# Side-chain swaps in a minibinder against a Sporothrix A/B barrel protein

The target was the stress-response A/B barrel domain-containing protein from Sporothrix.

Target sequence: MTITHVVLLQFKDSADAEGLKAGLEQFLNLTQTCVHPTTQKPYVLSMQGGKDTSIEHFQNGHTHAFVAEFATVEDLEYYVKEDPVHQAFLRDTFPLVEKITTMNFESGKL

Starting binder sequence: GALVALIEGMNPDGDLSRIRPRVMAGVFEVEESEDLEAALAEMERAIELLKEKRRQSHRNKRQIQYFVDEAEIARRKIRERMAARAAQ

Predicted structure:
Amino acid sequence: MTITHVVLLQFKDSADAEGLKAGLEQFLNLTQTCVHPTTQKPYVLSMQGGKDTSIEHFQNGHTHAFVAEFATVEDLEYYVKEDPVHQAFLRDTFPLVEKITTMNFESGKL
Amino acid sequence: GALVALIEGMNPDGDLSRIRPRVMAGVFEVEESEDLEAALAEMERAIELLKEKRRQSHRNKRQIQYFVDEAEIARRKIRERMAARAAQ
């Protein structure tokens, strides 16, 4: 059973469009660039994401959503706390972000 | 500096989803500064203030602890750069 990591982002209105697109493409590419320190192999199982296209308009200002999958809690913990590629991504991205909301879950655990 | 001022104005029980990107951008900016003495002083003050905000918080102690942890990592990196400079 995988761990699902959900990220909702509101990017600043002033965010540079070229820099934003590059950052979002980098986010999607973390499945290739984030590697586990022990195995040196990719450990982010998937990353899906994109710009909000909701028609209900209850996204609460969030402009983009990303959903990642991890095989274990330990992999998610490494991603969040340690992974230098993820940390560099955060360093490049947070200046463009107005608001961030995150959740984690295992499917079916209610 | 700017990071300390941001933390000073933080409502410890507010909605930190808007504060997290600003605090983290500030932590990274201070960490990358070439003025290592000023960067260390700013980060040490930031850590002190974050711990006070954590003490004051009723709702957000874990979120503020995340900021403390990140700032402490940044401080370690600044100290490592200072040690490397001194060894040259």
């Amino acid at each position: 059973m995988t761990i699902t990591h959900v990220v909702l982002l509101q990017f600043k209105d002033s965010a540079d469009a070229e820099g934003l697109k590059a950052g979002l493409e980098q986010f999607l590419n973390l499945t290739q660039t984030c590697v586990h320190p022990t195995t040196q192999k990719p450990y982010v199982l998937s990353m899906q994401g994109g710009k909000d296209t909701s028609i209900e308009h209850f996204q609460n200002g969030h402009t983009h959503a990303f959903v990642a999958e991890f095989a274990t809690v330990e992999d998610l913990e490494y991603y969040v706390k340690e992974d230098p590629v993820h940390q560099a991504f955060l360093r490049d991205t947070f200046p463009l972000v107005e608001k961030i909301t995150t959740m984690n879950f295992e499917s079916g655990k209610l | 500096g700017a990071l300390v001022a941001l933390i000073e104005g933080m409502n410890p029980d507010g909605d930190l989803s808007r504060i997290r990107p600003r605090v983290m951008a500030g932590v990274f900016e201070v960490e990358e500064s070439e003025d290592l003495e000023a960067a260390l002083a700013e980060m040490e003050r930031a850590i002190e203030l974050l711990k006070e905000k954590r003490r004051q918080s009723h709702r957000n102690k874990r979120q503020i602890q995340y900021f403390v942890d990140e700032a402490e990592i940044a401080r370690r990196k600044i100290r490592e750069r200072m040690a490397a400079r001194a060894a040259q």

All structures and effects described here came from comparing computed models of the complex, and none was measured.

## S17T/R22T

The S17T/R22T pair was predicted to destabilize the complex, so the starting design remained the running best. In binder helix 2, Thr17 behaved as the serine had, resting against target Lys99 and sharing a backbone hydrogen bond with target Ile100. Binder Arg22 had formed a salt bridge with target Glu98, whereas the short, neutral threonine made no lasting contact. The lost bridge or the extra branch at position 17 could have been responsible, since neither swap was tested alone.

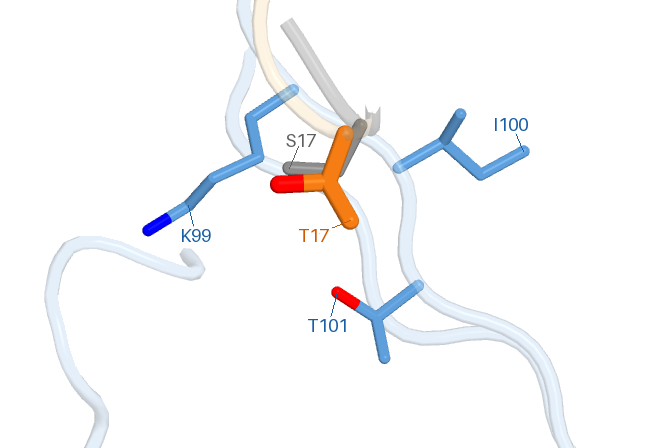
S17T beside target Lys99, Ile100 and Thr101, with the old side chain in gray, the new one in orange and target residues in blue. These views use one predicted model apiece and draw its polar contacts as dashes; the discussion ignores those that don't recur across predictions.

## E72K

Modelled binding moved neither up nor down after E72K, and the swap was dropped. Position 72, in binder helix 4, had no steady partner on the target as either glutamate or lysine, which probably explains why reversing its charge mattered so little.

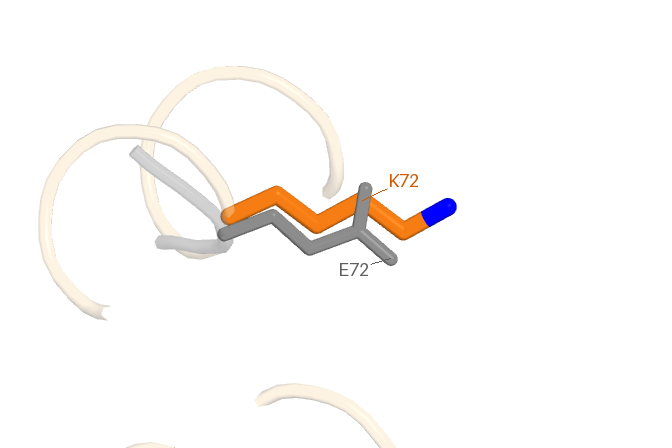
E72K, with no target residue near enough to be drawn.

## A5E

The A5E variant was expected to bind about as well as the running best and was not kept. Neither the alanine nor the glutamate engaged the target from binder helix 1. Elsewhere, binder Pro21 came into contact with target Lys99, without evident benefit.

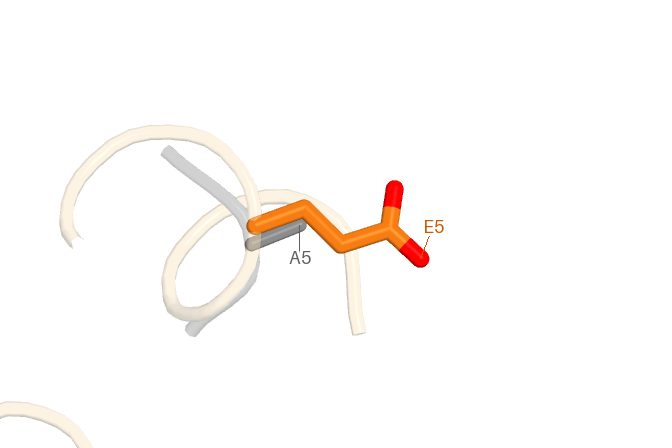
A5E, with no target residue within drawing range.

## R18F

R18F left predicted affinity about level, and the arginine stayed. In helix 2, binder Arg18 had paired with target Glu98 while lying against the like-charged target Lys99. Phenylalanine gave up the salt bridge but lay against both residues. New packing and relief from repulsion may have offset the lost attraction.

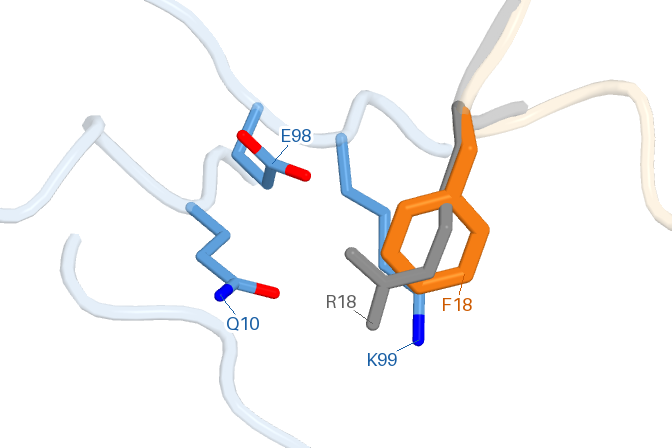
R18F near target Gln10, Glu98 and Lys99.

## E32D/Y66F

With E32D/Y66F in place, the binder outperformed the running best in the predictions, and both swaps were carried forward. In helix 2, the shorter Asp32 preserved the glutamate's packing and salt bridge with target Arg91. In helix 4, Tyr66 had made no stable contact, but Phe66 settled on target Val80, a nonpolar partner suited to a ring without a hydroxyl.

Binder Asp69 also gained a salt bridge with target Lys81, while binder Pro21 and Phe28 reached target Lys99 and Gln87, respectively. Closer engagement of helix 4 was a plausible source of the gain, though neither swap could be credited separately.

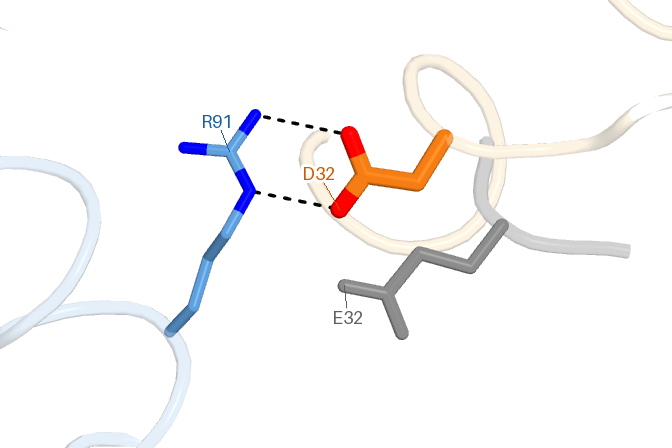
E32D next to target Arg91.

## F28L/D32N

F28L/D32N made the modelled complex less stable and was discarded. Binder Phe28, in helix 2, had spanned Gln87, Leu90, Arg91 and Phe94 on a helical stretch of the target. The smaller leucine kept all but Phe94. Neutral Asn32 still touched target Arg91 but could not form a salt bridge, and neighboring binder Glu31 lost its own bridge to that arginine.

New hydrogen bonds, from binder Arg20 to target Thr102 and from binder Lys77 to target Gln87 and the Glu82 backbone, did not make up the difference. The cost may have come from the missing ring, the missing charge or both.

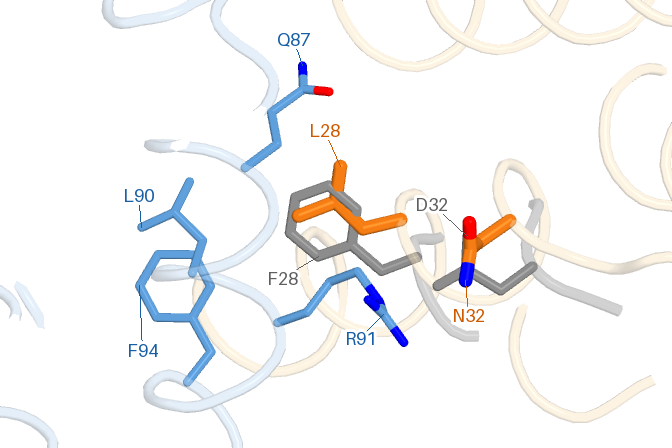
F28L/D32N with target Gln87, Leu90, Arg91 and Phe94.

## R20Y/P21F

After R20Y/P21F, predicted binding fell far below the running best, and the pair was rejected. In binder helix 2, Tyr20 lay on target Ile100 as the arginine had. Binder Pro21 had nestled among target Phe94, Val97, Lys99 and Ile100, but phenylalanine held only Phe94 and Val97. Farther along, binder Asp32 stopped packing against target Arg91. A larger side chain losing partners suggested that the ring fitted poorly where the compact proline had sat.

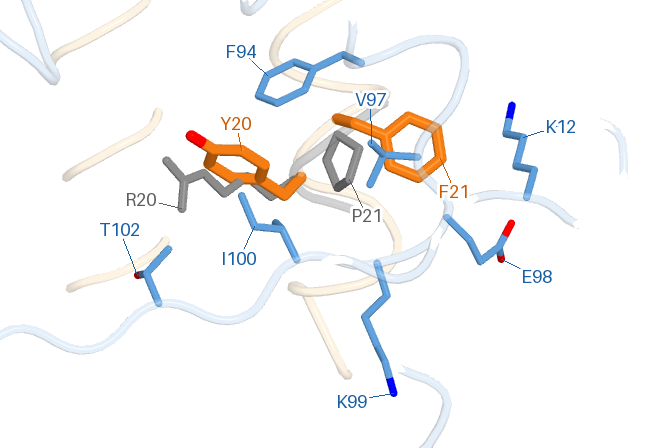
R20Y/P21F amid target residues including Phe94, Val97, Lys99 and Ile100.

## R20Y

The R20Y variant was predicted to bind more tightly than the running best and took its place. Binder Tyr20 retained the contact with target Ile100 and added target Phe94, although binder Pro21 slipped off target Lys99. An aromatic ring probably suited this nonpolar patch better than a flexible, charged arginine. Because R20Y helped alone, the previous variant's large loss pointed to P21F, at least alongside Tyr20.

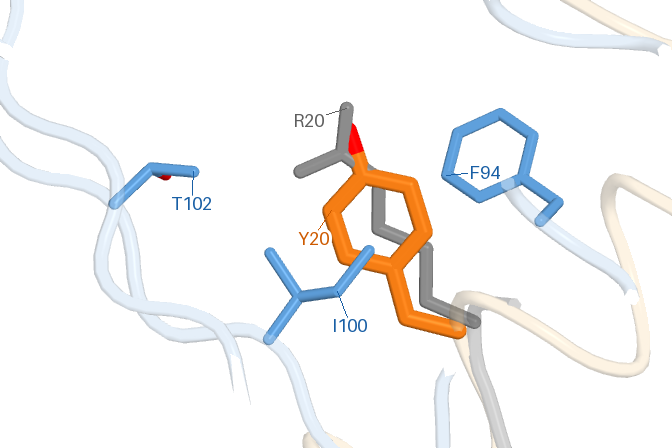
R20Y with target Phe94, Ile100 and Thr102.

## M24F/D32N

M24F/D32N brought a large loss of predicted affinity and was not adopted. Binder Met24, in helix 2, had touched only target Phe94, while Phe24 spread over Gln87, Leu90 and Arg91 as well. Binder Phe28, a helical turn away, lost target Leu90 and Phe94, as though the new ring had displaced it. Meanwhile, binder Asn32 made no steady contact, and the salt bridges from positions 31 and 32 to target Arg91 disappeared. Disturbed packing and lost charge pairing may both have contributed.

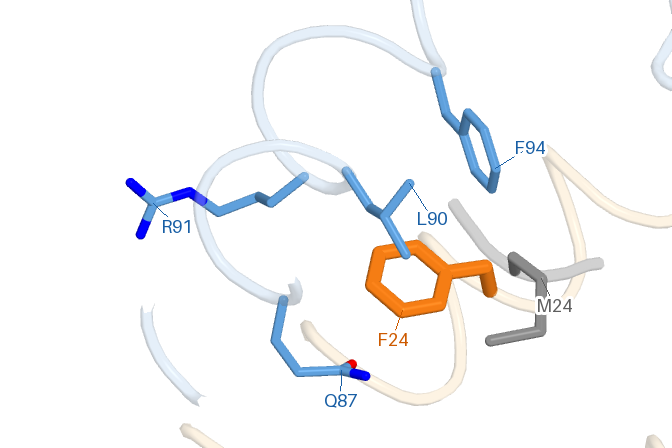
M24F facing target Gln87, Leu90, Arg91 and Phe94.

## S17W

Carrying S17W, the binder fell well short of the running best in the model, so serine was retained. Binder Trp17 kept the backbone hydrogen bond with target Ile100, but packed against target Thr101 instead of Lys99. Such a bond holds the two main chains close together, probably leaving little room for a bulky indole beside the target strand.

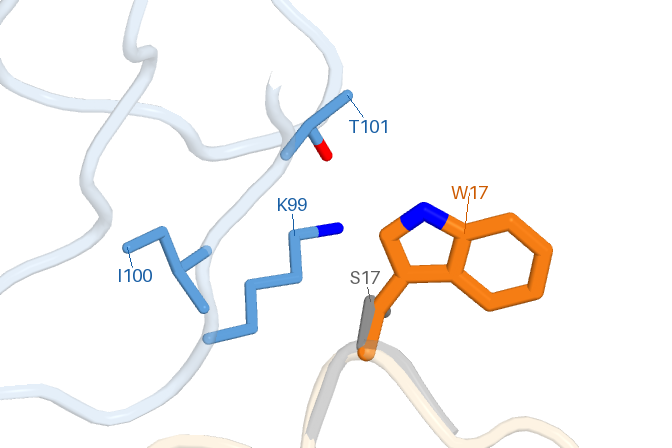
S17W alongside target Lys99, Ile100 and Thr101.

## M24F

On its own, M24F was computed to destabilize the complex, and methionine stayed. Binder Phe24 touched target Phe94 just as Met24 had, and binder Pro21 gained a contact there too, so the contacts did not explain the decline. A flexible methionine may simply have fitted better than a rigid ring. The loss was smaller than with M24F/D32N, implying that D32N had added a cost in that pair.

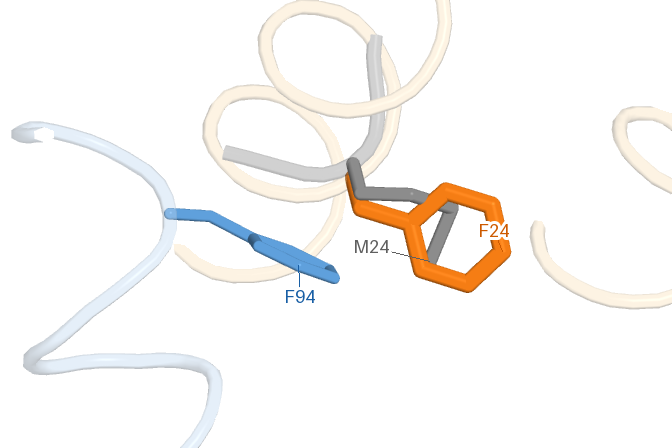
M24F beside target Phe94.

## A25L

Predicted binding stayed about where it was after A25L, which was not carried forward. In helix 2, binder Leu25 kept the alanine's contact with target Pro95 and reached target Phe94, as did binder Pro21. However, binder Tyr20 lost Phe94, and binder Asp32 no longer packed against target Arg91. The added bulk seemed to redistribute contacts without improving the fit.

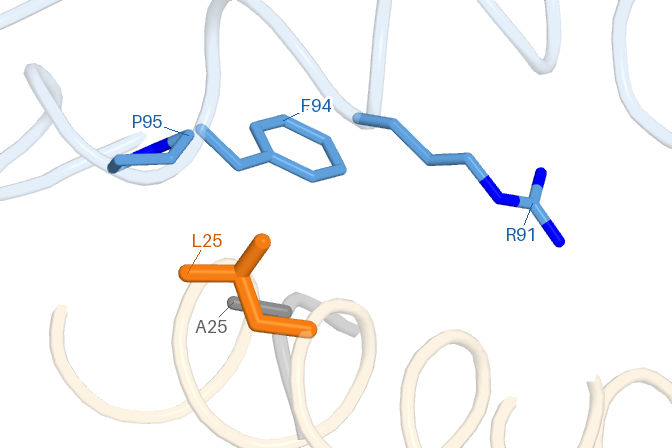
A25L near target Arg91, Phe94 and Pro95.

## E31S/D32T

The E31S/D32T variant was expected to bind less tightly than the running best and was set aside. Both binder acids had formed salt bridges with target Arg91. Ser31 had no lasting contact, Thr32 only grazed the arginine, and binder Tyr20 lost touch with target Phe94. Together with the variants containing D32N, this suggested that Arg91 was best met by negative charge.

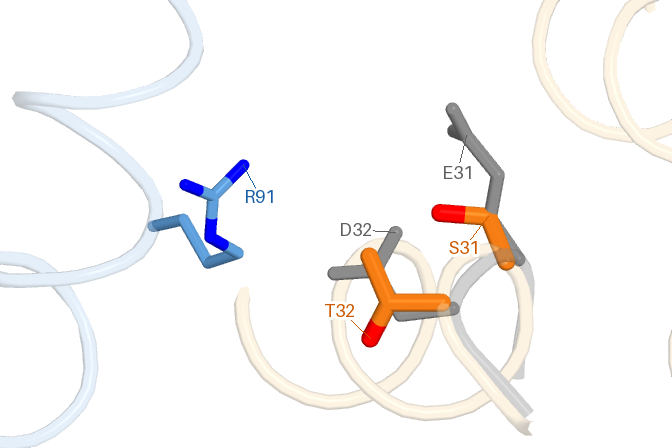
E31S/D32T with target Arg91.

## D69E/I73L

D69E/I73L gave roughly equal predicted affinity, leaving the running best as it was. In binder helix 4, Glu69 maintained the aspartate's salt bridge with target Lys81, and Leu73 leaned on that lysine as isoleucine had. Both swaps preserved side-chain chemistry, and the flexible lysine could presumably adjust to their shapes.

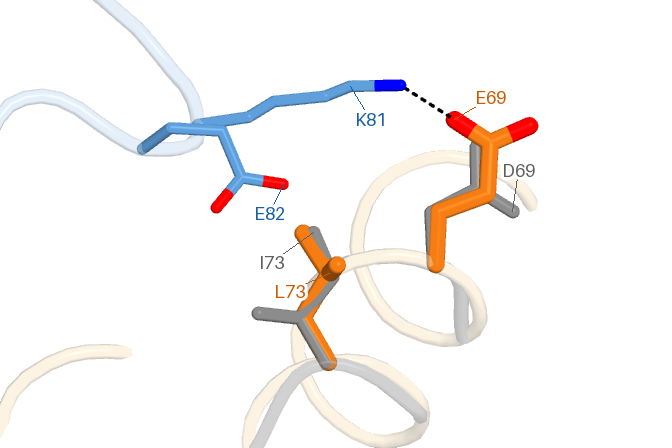
D69E/I73L next to target Lys81 and Glu82.

## R54K

With R54K, the modelled binder matched the running best, and the swap was left out. Neither arginine nor lysine held a contact with the target from this position in binder helix 3. The charge was also conserved, so the interface had little apparent reason to respond.

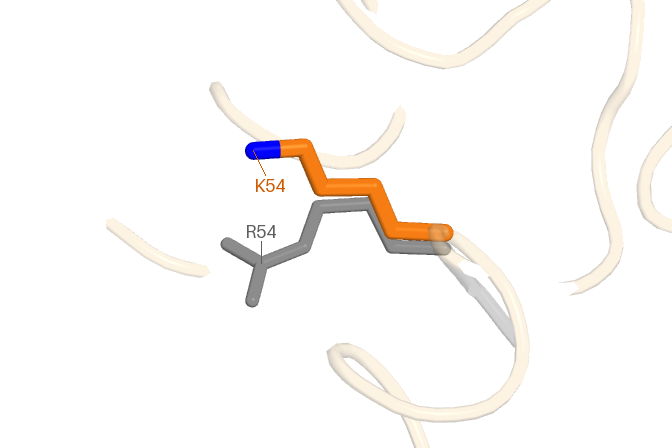
R54K, with no target residue close enough to appear.

## R18I/I73L

R18I/I73L weakened the predicted complex and was not kept. Binder Ile18 still touched target Lys99 but lost the salt bridge to target Glu98, which paired with binder Arg22 instead. Binder Leu73 again preserved the contact with target Lys81.

I73L had been tolerated alongside D69E, making R18I the likelier cause, though it was not isolated. Charge loss alone was a poor explanation, because R18F had removed the same bridge without harm. Phenylalanine had stayed in contact with Glu98, whereas isoleucine did not.

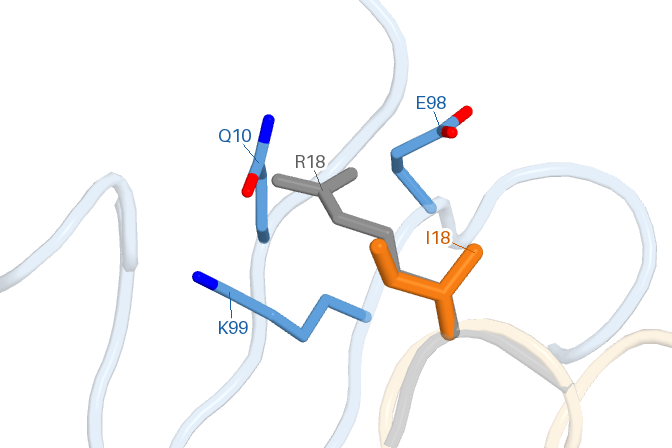
R18I near target Gln10, Glu98 and Lys99.

## The final design

The best design overall carried R20Y/E32D/Y66F. It was predicted to bind far better than the starting design, and its interface was modelled with confidence.

Final binder sequence: GALVALIEGMNPDGDLSRIYPRVMAGVFEVEDSEDLEAALAEMERAIELLKEKRRQSHRNKRQIQFFVDEAEIARRKIRERMAARAAQ

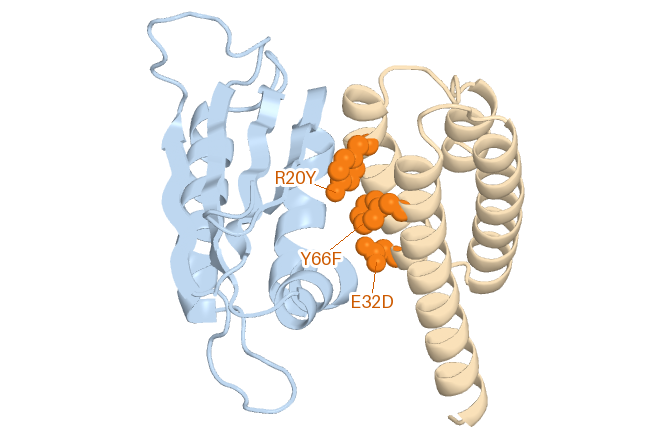
The whole final complex, with the target in pale blue, the binder in pale orange and side chains that differ from the start as orange spheres.

## What this target wants from a binder

The predictions favored a helix 2 that covered the target's nonpolar surface around Leu90, Phe94, Pro95, Val97 and Ile100. On the binder, this meant tyrosine at 20, compact proline at 21, flexible methionine at 24 and probably phenylalanine at 28, with either alanine or leucine at 25. A small serine suited binder position 17, whose backbone bonded to target Ile100. Binder position 18 accepted arginine or phenylalanine, each of which engaged both Glu98 and Lys99 of the target.

Beyond that patch, the models favored acids at binder positions 31 and 32, facing target Arg91. Binder helix 4 contributed Phe66 against target Val80 and Lys81, an acid at 69 and an aliphatic side chain at 73 against the same lysine, and Arg76, never varied, paired with target Glu82.

The predictions argued against large rings at binder positions 17, 21 and 24. Less directly, through paired swaps, they also argued against neutralizing the acids near target Arg91 or placing isoleucine at binder position 18. Swaps at binder positions 5, 54 and 72, which had no steady target partners, offered no predicted gain.